Walking Through a Nanobody Interface on a Bacterial Acetyltransferase

The target was a bacterial acetyltransferase of the GNAT family, enzymes that transfer an acetyl group from acetyl-CoA to a substrate. The sequence may be one domain of a longer protein.

Target sequence: MHAFDIDKLRQPGVTFWSAWFGEEIAGCGALKRLDAWRGELKSMRVADAFLGRGVGRAMLEHLIAEARKRGMRSLWLETGSSAAFTPALRLYESAGFVRCGPFDGYTDDPFSVFMTREL

The binder was a nanobody, a single antibody domain that recognizes its target mainly through three loops, CDR1, CDR2 and CDR3.

Starting design: QVQLVESGGGLVQTGGSLRLSCAASGRTSSIIEMGWFRQAPGKEREFVSSINWSDGSTFYANSVKGRFTISRDNAKNTVYLQMNSLKAEDTAVYYCAALPLTPVGDGVLQLEIYWGQGTQVTVSS

Predicted starting complex, target first:
């Protein structure tokens, strides 16, 4: 639970979700409002014991639905460019995200990939 | 909530075949796995087979390997269990199961098993 310090994640405009199987954490993710029309997916992670089982996709679909419910018109994200992030990139692409440039104060960085999709 | 409706049970002779179906409805977009359990009279419910909804990986109890095949139709949110070479020991109520990721409030999502009503399979000699 230390890696998921809830007080640090309770920032204005940020909503955090955790996913569980019984008392075992399976994953987490957050939705940040960037402005009236845009949201950002943050802190997306699947616990090692649950990798490859569909938890990431289910979390992502939940956050997409939540963003729509809040009236957002697009979602944005930043993730890593290394091989460790290939499964996340494939997941986002399968959910309609496409690569884009930096947004919202991010700077171009060879270790970052930026993605967006319309809602 | 997820609702599961099984069909395809019935009476069959030893060596025969049946195909069970289970259609999921409701909050189906968050299902990560579906499968089948069975319960014979006086026994505990036991795992039969499952299929991962993301990559299609299949799993089988040892007692049914080579005889039963699980498959899915994603467009219909339906899982199938093809049961071949049926034996008297396969007589049971067969339950469909689904494992969705469900909101339970206050920023928490839970993976919980949802069950169908069950369908009777009877194998007679």
């Amino acid at each position: 639970m230390h890696a998921f310090d809830i007080d640090k994640l309770r920032q204005p405009g940020v909503t955090f979700w955790s996913a569980w199987f019984g008392e075992e954490i399976a994953g987490c993710g957050a939705l940040k409002r960037l402005d009236a029309w845009r949201g950002e997916l943050k802190s997306m992670r699947v616990a090692d014991a649950f990798l490859g089982r569909g938890v990431g996709r289910a979390m992502l679909e939940h956050l997409i639905a939540e963003a729509r419910k809040r009236g957002m018109r697009s979602l944005w994200l930043e993730t890593g460019s290394s091989a460790a992030f290939t499964p996340a990139l494939r997941l986002y692409e399968s959910a309609g995200f496409v690569r884009c440039g930096p947004f919202d104060g991010y700077t171009d960085d060879p270790f970052s990939v930026f993605m967006t999709r319309e809602l | 909530q997820v609702q599961l409706v099984e069909s395809g049970g019935g009476l069959v002779q030893t060596g025969g075949s049946l195909r069970l179906s289970c259609a999921a409805s409701g909050r189906t977009s968050s299902i990560i796995e579906m499968g089948w359990f069975r319960q014979a009279p006086g026994k505990e419910r036991e795992f039969v087979s499952s299929i991962n909804w993301s990559d299609g990986s299949t799993f089988y109890a040892n007692s049914v390997k080579g005889r039963f095949t699980i498959s899915r139709d994603n467009a219909k949110n339906t899982v199938y269990l093809q049961m071949n070479s049926l034996k008297a020991e396969d007589t049971a109520v067969y339950y469909c199961a689904a494992l969705p990721l469900t909101p339970v409030g206050d920023g928490v999502l839970q993976l919980e098993i949802y069950w169908g009503q069950g369908t009777q399979v009877t194998v007679s000699s």

Residues were numbered sequentially along each chain as shown, not by an antibody scheme. Everything below, structures and outcomes alike, was computed from predicted models judged at the binding interface; nothing was measured, and whether any of these designs binds is unknown.

In its model, the starting design sat on a mostly apolar patch of the target: a strand running from Phe16 to Phe21, a helix carrying Val55, Ala58, Met59 and His62, and a loop around Gly52, Arg53 and Gly54. The binder's CDR3 did most of the work. Its Gly107, Leu109 and Leu111 formed backbone hydrogen bonds with the target's strand, while the side chains of Leu101, Leu109 and Leu111 rested on apolar neighbors. In CDR1, Ile32 lay against the target's Gly54 and Val55, and Glu33 formed a salt bridge with the target's Arg53. In CDR2, the side chain of Asn52 hydrogen-bonded to the backbone of that same arginine.

Each mutant was built on the best design so far, called the reference.

1. The first mutant combined Ser54Lys in CDR2 with Leu99Tyr in CDR3. Once both were made, the binder was predicted to grip the target far more loosely than the reference did, so the starting design remained the reference. Ser54 had only grazed the target's Gly54, and Leu99 its Phe21. The model gave no trustworthy placement for either new side chain. Lysine may have been unwelcome because it added positive charge near the target's Arg53 and Arg57.

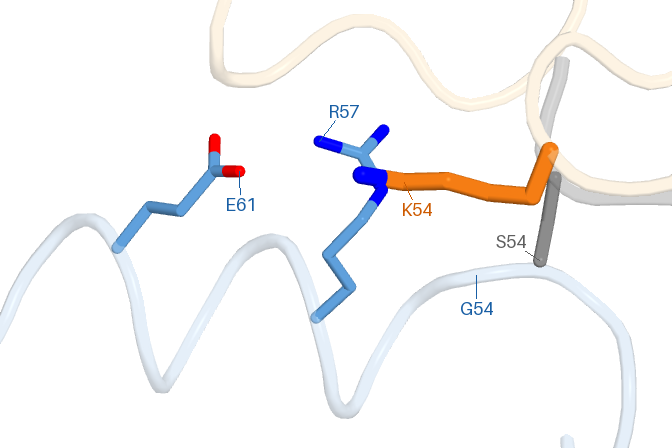
Close-up of Ser54Lys laid onto the earlier design's pose, with the old side chain in gray, the new one in orange and the target's Gly54, Arg57 and Glu61 in blue. Here and below, any dashes link polar atoms that lie close in one sampled model; some don't hold up in repeat predictions, and the text doesn't count them.

2. The second mutant carried Leu101Phe and Gln110Thr, both in CDR3. With these in place, the binder was expected to underperform the reference by a wide margin, and neither was kept. Leu101 had nestled against the target's Ala19, Ala58 and Met59. Gln110 had lain on Trp20, its side chain hydrogen-bonded to the backbone of Gly22. The new arrangement could not be read with confidence. Threonine is shorter than glutamine, so it may not have reached as far, but the two effects could not be separated.

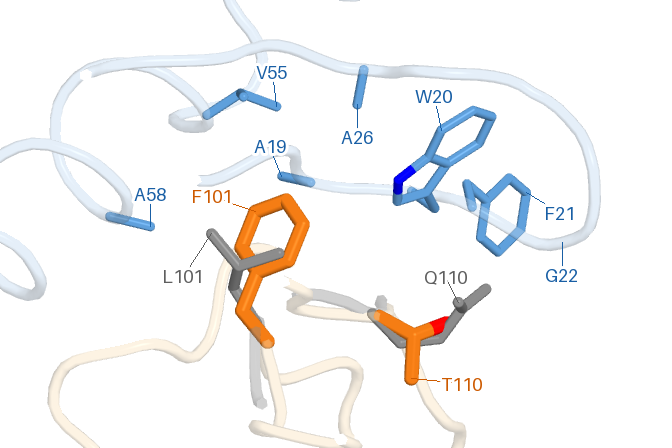
Close-up of Leu101Phe and Gln110Thr, with the target's Ala19, Trp20, Phe21, Gly22, Ala26, Val55 and Ala58.

3. Next came Leu109Tyr and Leu111Thr, again in CDR3. Once they were introduced, the binder became a much weaker one by prediction, and the reference was unchanged. Both leucines had backbone hydrogen bonds with the target's strand. Leu109 also covered Trp17, Ala19, Met59 and His62, and Leu111 covered Phe21 and Phe50. No replacement contacts could be assigned reliably. Both substitutions added a hydroxyl group where the surroundings were largely apolar, which may have cost favorable packing.

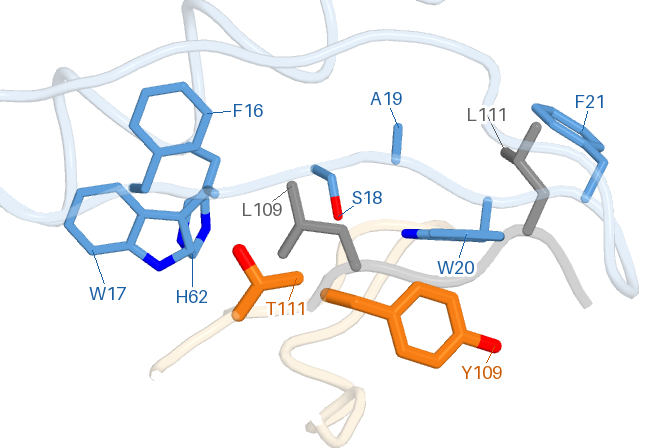
Close-up of Leu109Tyr and Leu111Thr, with the target's Phe16, Trp17, Ser18, Ala19, Trp20, Phe21 and His62.

4. This mutant placed tyrosine at two positions, Ile32Tyr in CDR1 and Leu101Tyr in CDR3. With both made, the predicted grip on the target was far looser than the reference's, and the starting design stayed in place. Ile32 had touched the target's Gly54 and Val55, while Leu101 had touched Ala19, Ala58 and Met59. The model did not settle the tyrosines convincingly. Two larger, more polar side chains may have suited these small apolar neighbors poorly.

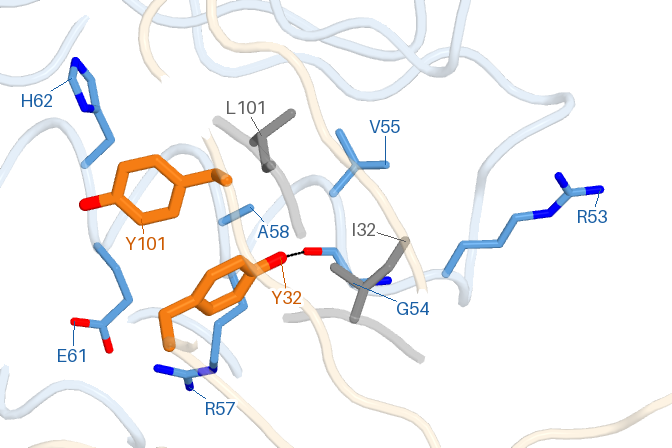
Close-up of Leu101Tyr and Ile32Tyr, with the target's Arg53, Gly54, Val55, Arg57, Ala58, Glu61 and His62.

5. The substitutions here were Ile32Asp in CDR1 and Val108Ser in CDR3. With them in place, the binder was predicted to fall far short of the reference, and neither was carried forward. Ile32 had made apolar contact with the target's Gly54 and Val55; Val108 had only skimmed Trp17, Ser18 and Trp20. The new contacts were too uncertain to interpret. A likely problem was the exchange of apolar side chains for a charged one and a polar one.

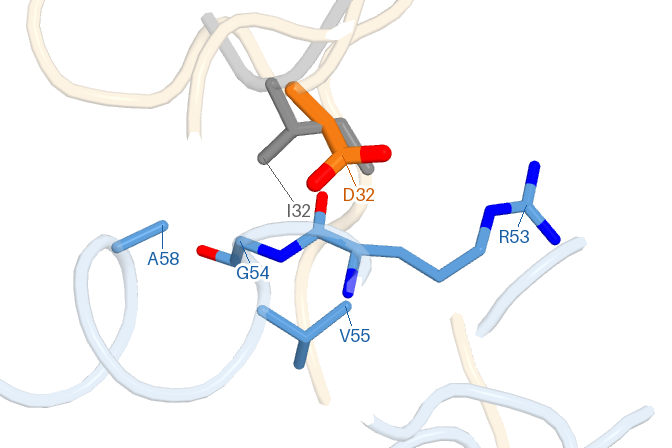
Close-up of Ile32Asp laid onto the earlier design's pose, with the target's Arg53, Gly54, Val55 and Ala58.

6. Three substitutions were made together: Asp55Gly in CDR2, and Glu112Asp and Ile113Leu near the end of CDR3. Once they were introduced, the binder became neither clearly tighter nor clearly weaker in the predictions, so the reference was left as it was. Asp55 had brushed the target's Gly52, and glycine lost even that light touch. Positions 112 and 113 had no lasting contact with the target before or after. With so little contact at stake, a small effect was unsurprising.

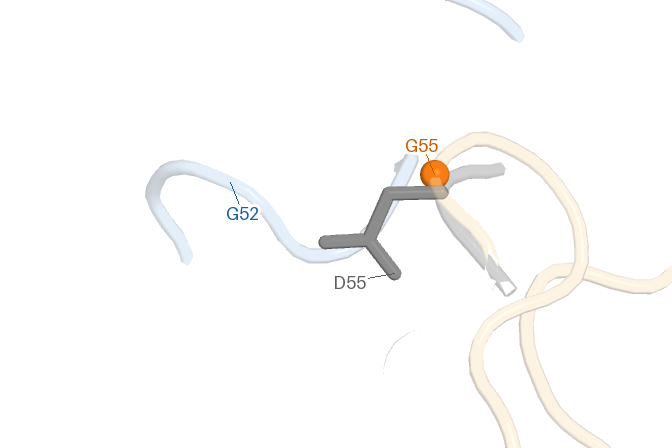
Close-up of Asp55Gly, with the target's Gly52.

7. This mutant held Val108Leu and Leu111Trp, both in CDR3. Once they were made, the binder was predicted to grip the target more loosely than the reference did, though the loss was not among the largest; the reference stood. Residue 108 kept its light touch on Trp17, Ser18 and Trp20. Trp111 retained its backbone hydrogen bonds with the target's Trp20 and reached Ala19, Phe21, Val55 and Ala58, but left Phe50. Meanwhile Ile32 moved from the target's Gly54 to Phe21, and Leu101 lost Met59. The bulk of tryptophan may have crowded its neighbors.

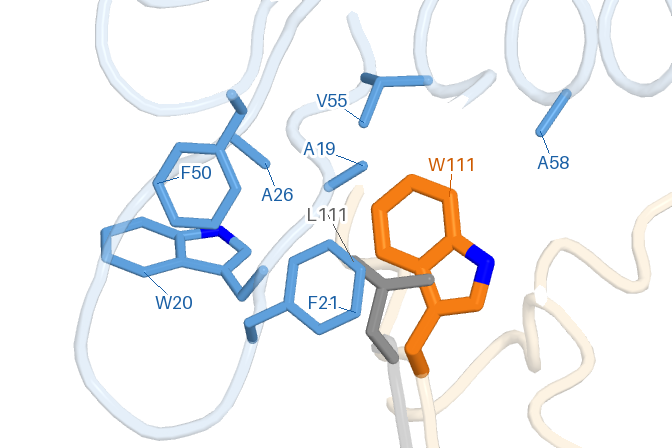
Close-up of Leu111Trp, with the target's Ala19, Trp20, Phe21, Ala26, Phe50, Val55 and Ala58.

8. Two CDR3 leucines were changed here, Leu101Asn and Leu109Ser. With these in place, the binder was expected to underperform the reference heavily, and both were dropped. In the reference, Leu101 and Leu109 together covered the target's Trp17, Ala19, Ala58, Met59 and His62. The model offered no dependable position for the replacements. Both were polar, and probably a poor match for the apolar part of that surface.

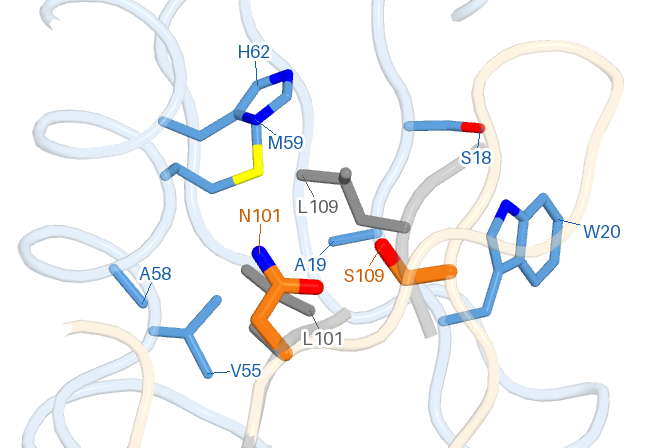
Close-up of Leu109Ser and Leu101Asn laid onto the earlier design's pose, with the target's Ser18, Ala19, Trp20, Val55, Ala58, Met59 and His62.

9. Ser29Asn in CDR1 was combined with Leu101Val and Leu111Pro in CDR3. Once all three were introduced, the binder became a far weaker one by prediction, and the starting design was still the reference. Ser29 had merely grazed the target's Glu61, whereas the two leucines had made broad apolar contact. Their replacements could not be placed with any certainty. Valine and proline are smaller than leucine, so they may have filled the surface less well.

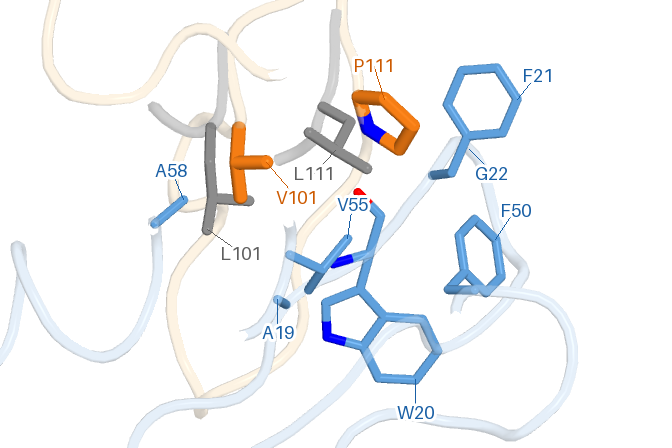
Close-up of Leu101Val and Leu111Pro laid onto the earlier design's pose, with the target's Ala19, Trp20, Phe21, Gly22, Phe50, Val55 and Ala58.

10. The CDR3 pair Leu101Ile and Pro103Met followed. With both made, the binder was predicted to hold the target much more loosely than the reference, which did not change. Leu101 had rested on Ala19, Ala58 and Met59, and Pro103 on the target's His62. No new contacts could be trusted. Isoleucine is as large and as apolar as leucine, so neither size nor polarity accounted for the drop at 101, and the contacts did not explain it.

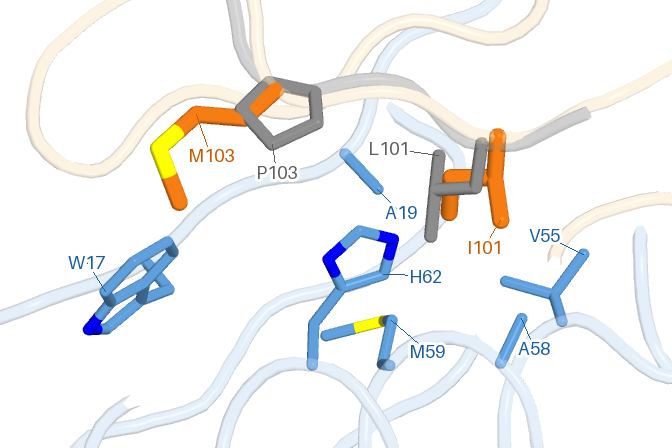
Close-up of Leu101Ile and Pro103Met, with the target's Trp17, Ala19, Val55, Ala58, Met59 and His62.

11. One substitution was made in each loop: Ile32His in CDR1, Asn52Trp in CDR2 and Leu101Tyr in CDR3. With them in place, the binder was expected to do far worse than the reference, and none was retained. Besides the apolar contacts of Ile32 and Leu101, the change touched Asn52, whose side chain had hydrogen-bonded to the backbone of the target's Arg53. The new pose was unclear. Tryptophan, large and mostly apolar, was probably a poor stand-in for a small polar asparagine.

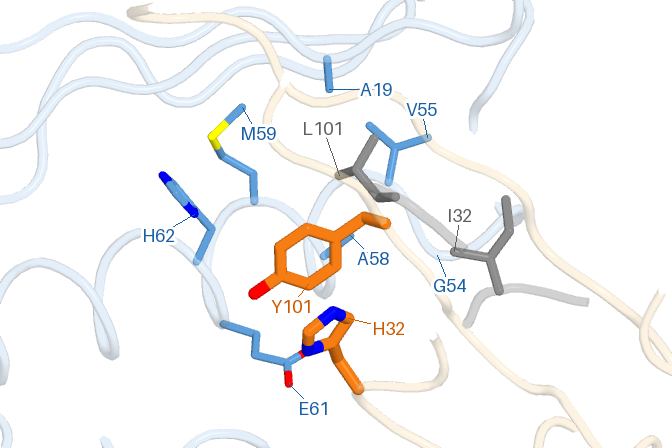
Close-up of Leu101Tyr and Ile32His, with the target's Ala19, Gly54, Val55, Ala58, Met59, Glu61 and His62.

12. The substitutions were Glu33Gln in CDR1, Ser54Gly in CDR2 and Pro100Ser in CDR3. Once they were introduced, the binder became a tighter one by prediction, and all three were carried forward into a new reference. Glu33 had formed a salt bridge with the target's Arg53; Gln33 lay against that arginine and its side chain hydrogen-bonded to the backbone of Gly52. Asn52 also hydrogen-bonded to Gly52, Phe59 now touched Gly52, and Leu99 touched Arg53. In exchange, Ile32 lost Gly54, and Leu101 lost Ala19 and Met59. Residue 100 had no steady contact either way. The uncharged but polar glutamine may have suited the loop, though no single substitution could be credited.

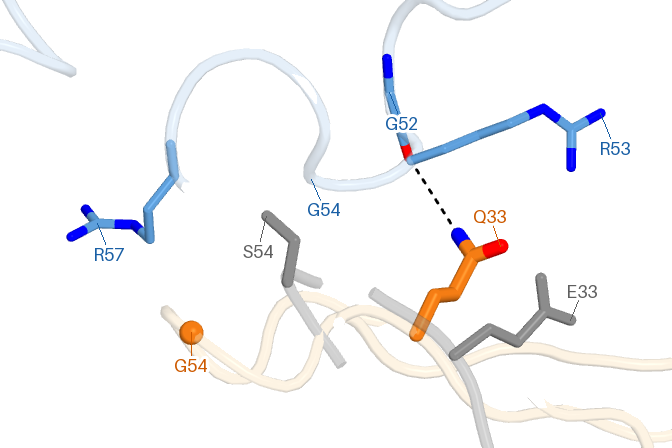
Close-up of Glu33Gln and Ser54Gly, with the target's Gly52, Arg53, Gly54 and Arg57.

13. Asp55Gly in CDR2 returned, this time with Gln110Lys in CDR3. Once both were made, the binder was predicted to grip the target more tightly than the reference did, and both were kept. Residue 55 only skimmed the target's Arg57 before and after. Gln110 had hydrogen-bonded through its side chain to the backbone of Trp20, while Lys110 made just a faint contact there. The listed contacts therefore did not explain the gain.

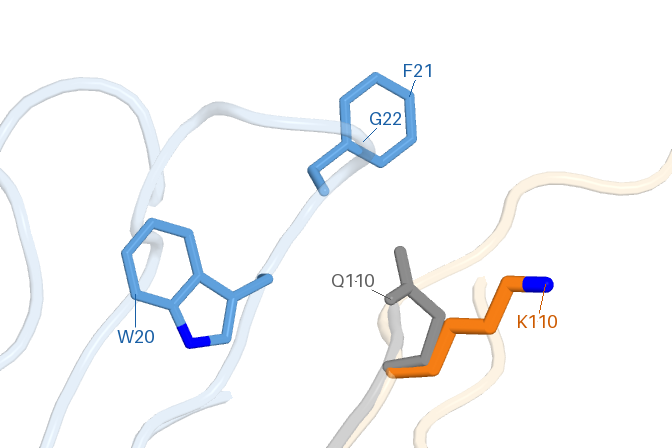
Close-up of Gln110Lys, with the target's Trp20, Phe21 and Gly22.

14. Two CDR2 positions were altered, Gly55Trp and Phe59Val. With these in place, the binder was predicted to underperform the reference by a wide margin, so neither was kept. Trp55 gained contact with the target's Glu61, Ile64, Arg68 and Arg117. However, Val59 lost Phe59's contact with Gly52, and Gln33 lost its hydrogen bond to the backbone of Gly52. The extra surface covered by tryptophan apparently did not repay those losses.

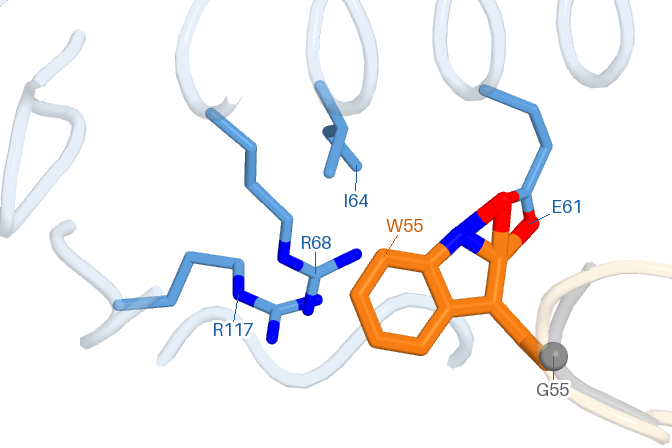
Close-up of Gly55Trp, with the old binder laid onto the new pose and the target's Glu61, Ile64, Arg68 and Arg117.

15. This mutant joined Ile32Trp in CDR1 with Gly55Tyr in CDR2. Once they were introduced, the binder became a much weaker one in the predictions, and the reference was unaltered. Ile32 had by now settled against the target's Val55 and Ala58, and Gly55 barely met Arg57. Neither aromatic ring received a reliable placement. Both substitutions added considerable bulk, which may have been hard to accommodate.

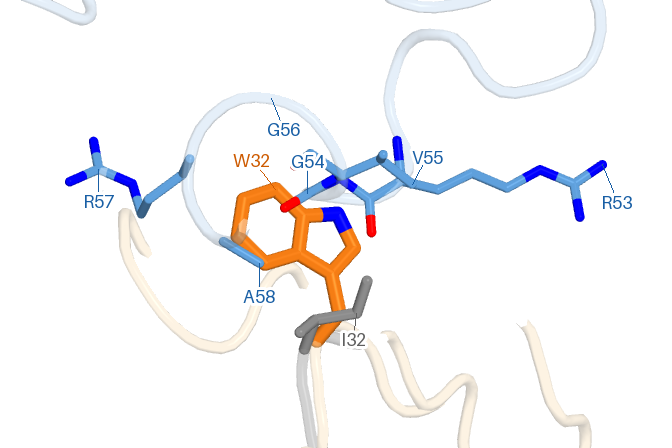
Close-up of Ile32Trp laid onto the earlier design's pose, with the target's Arg53, Gly54, Val55, Gly56, Arg57 and Ala58.

16. Gly54Ala in CDR2 was paired with Leu111Asp in CDR3. With both made, the predicted grip was far looser than the reference's, and both were discarded. The binder's Gly54 had used its backbone to hydrogen-bond to the target's Arg57. Leu111 had covered Phe21, Phe50 and Val55 while pairing through its backbone with Trp20. The mutant's own contacts could not be read. A negative charge among those apolar side chains was a plausible cause, although alanine's share was unknown.

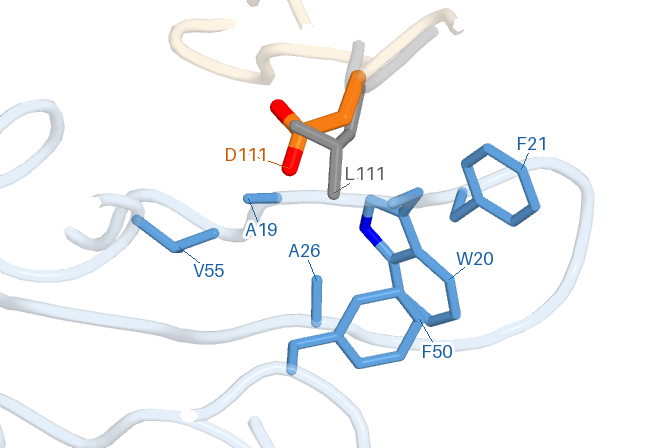
Close-up of Leu111Asp laid onto the earlier design's pose, with the target's Ala19, Trp20, Phe21, Ala26, Phe50 and Val55.

17. Gln33Gly in CDR1 came with Gly54Ser in CDR2, which restored the starting residue at 54. With them in place, the binder was expected to fall well below the reference, which was retained. Gly33 had no steady contact, so the hydrogen bond to Gly52 and the packing against Arg53 both vanished. Ser54 only grazed Arg57, without the earlier backbone hydrogen bond, and Leu99 lost Arg53. Glycine has no side chain with which to replace glutamine's contacts, a likely part of the loss.

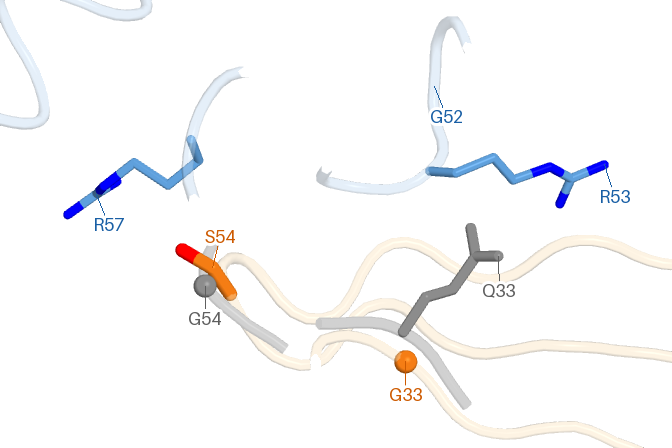
Close-up of Gly54Ser and Gln33Gly, with the target's Gly52, Arg53 and Arg57.

18. Val108Ile and Ile113Leu were both made in CDR3. Once they were introduced, the binder became a tighter one by prediction, and both entered the reference. Val108 had only skimmed the target's Trp17, Ser18 and Trp20, whereas Ile108 rested firmly on Trp20. Residue 113 touched Phe21 before and after. The slightly larger apolar side chain at 108 may have helped, but the pair was not separated.

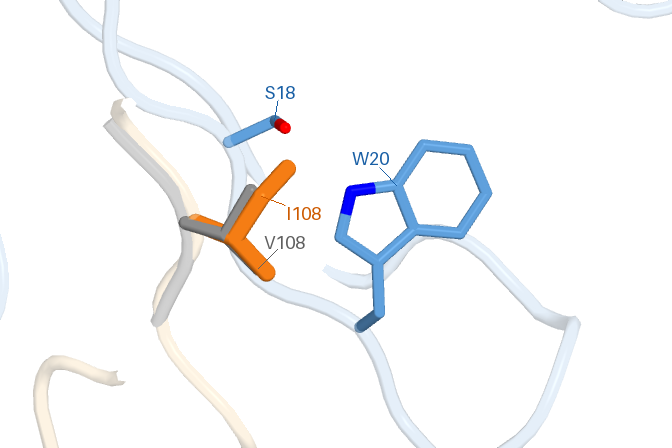
Close-up of Val108Ile, with the target's Ser18 and Trp20.

This last mutant was the best design overall, predicted to be far better than the start. It carried Glu33Gln, Ser54Gly, Asp55Gly, Pro100Ser, Val108Ile, Gln110Lys and Ile113Leu.

Final design: QVQLVESGGGLVQTGGSLRLSCAASGRTSSIIQMGWFRQAPGKEREFVSSINWGGGSTFYANSVKGRFTISRDNAKNTVYLQMNSLKAEDTAVYYCAALSLTPVGDGILKLELYWGQGTQVTVSS

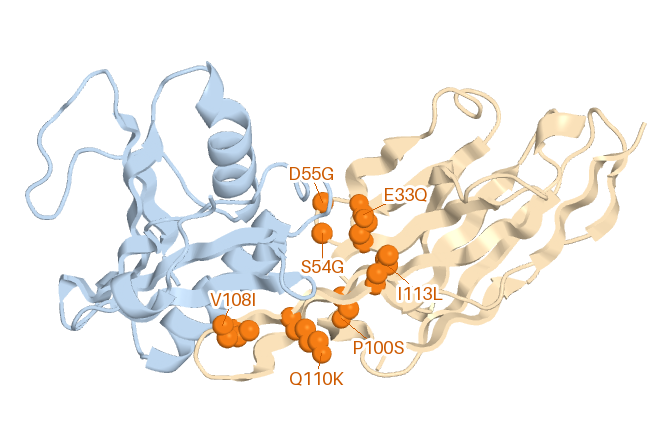
The whole final complex, with the target in pale blue, the binder in pale orange and the side chains that differ from the start as orange spheres.

What did this target want from a binder, as far as the predictions could say? Every mutant changed at least two positions, so each lesson describes a tendency rather than an isolated effect.

The predictions favored keeping CDR3 as an apolar strip paired with the target's strand. Leucine was favored at 101, 109 and 111. Every mutant that replaced one of them fared worse, whether the newcomer was polar, charged, aromatic or simply a different apolar shape. At 108, isoleucine appeared in a better mutant, while leucine and serine appeared in worse ones. Position 110 tolerated lysine in a better mutant, but threonine appeared in a poor one.

Around the target's Gly52 and Arg53, the predictions favored polar side chains able to hydrogen-bond: glutamine at 33 and asparagine at 52. Glycine at 33 and tryptophan at 52 both appeared in much weaker mutants. Beside them, isoleucine at 32 was favored over the aspartate, histidine, tyrosine and tryptophan that were tried, and phenylalanine at 59 over valine.

In CDR2, glycine was favored at 54 and 55. Larger residues at 55 came with heavy losses, even when tryptophan gained contacts of its own. The general caution is to avoid placing charge or bulk against the apolar patch, and not to assume that more contact means a better binder.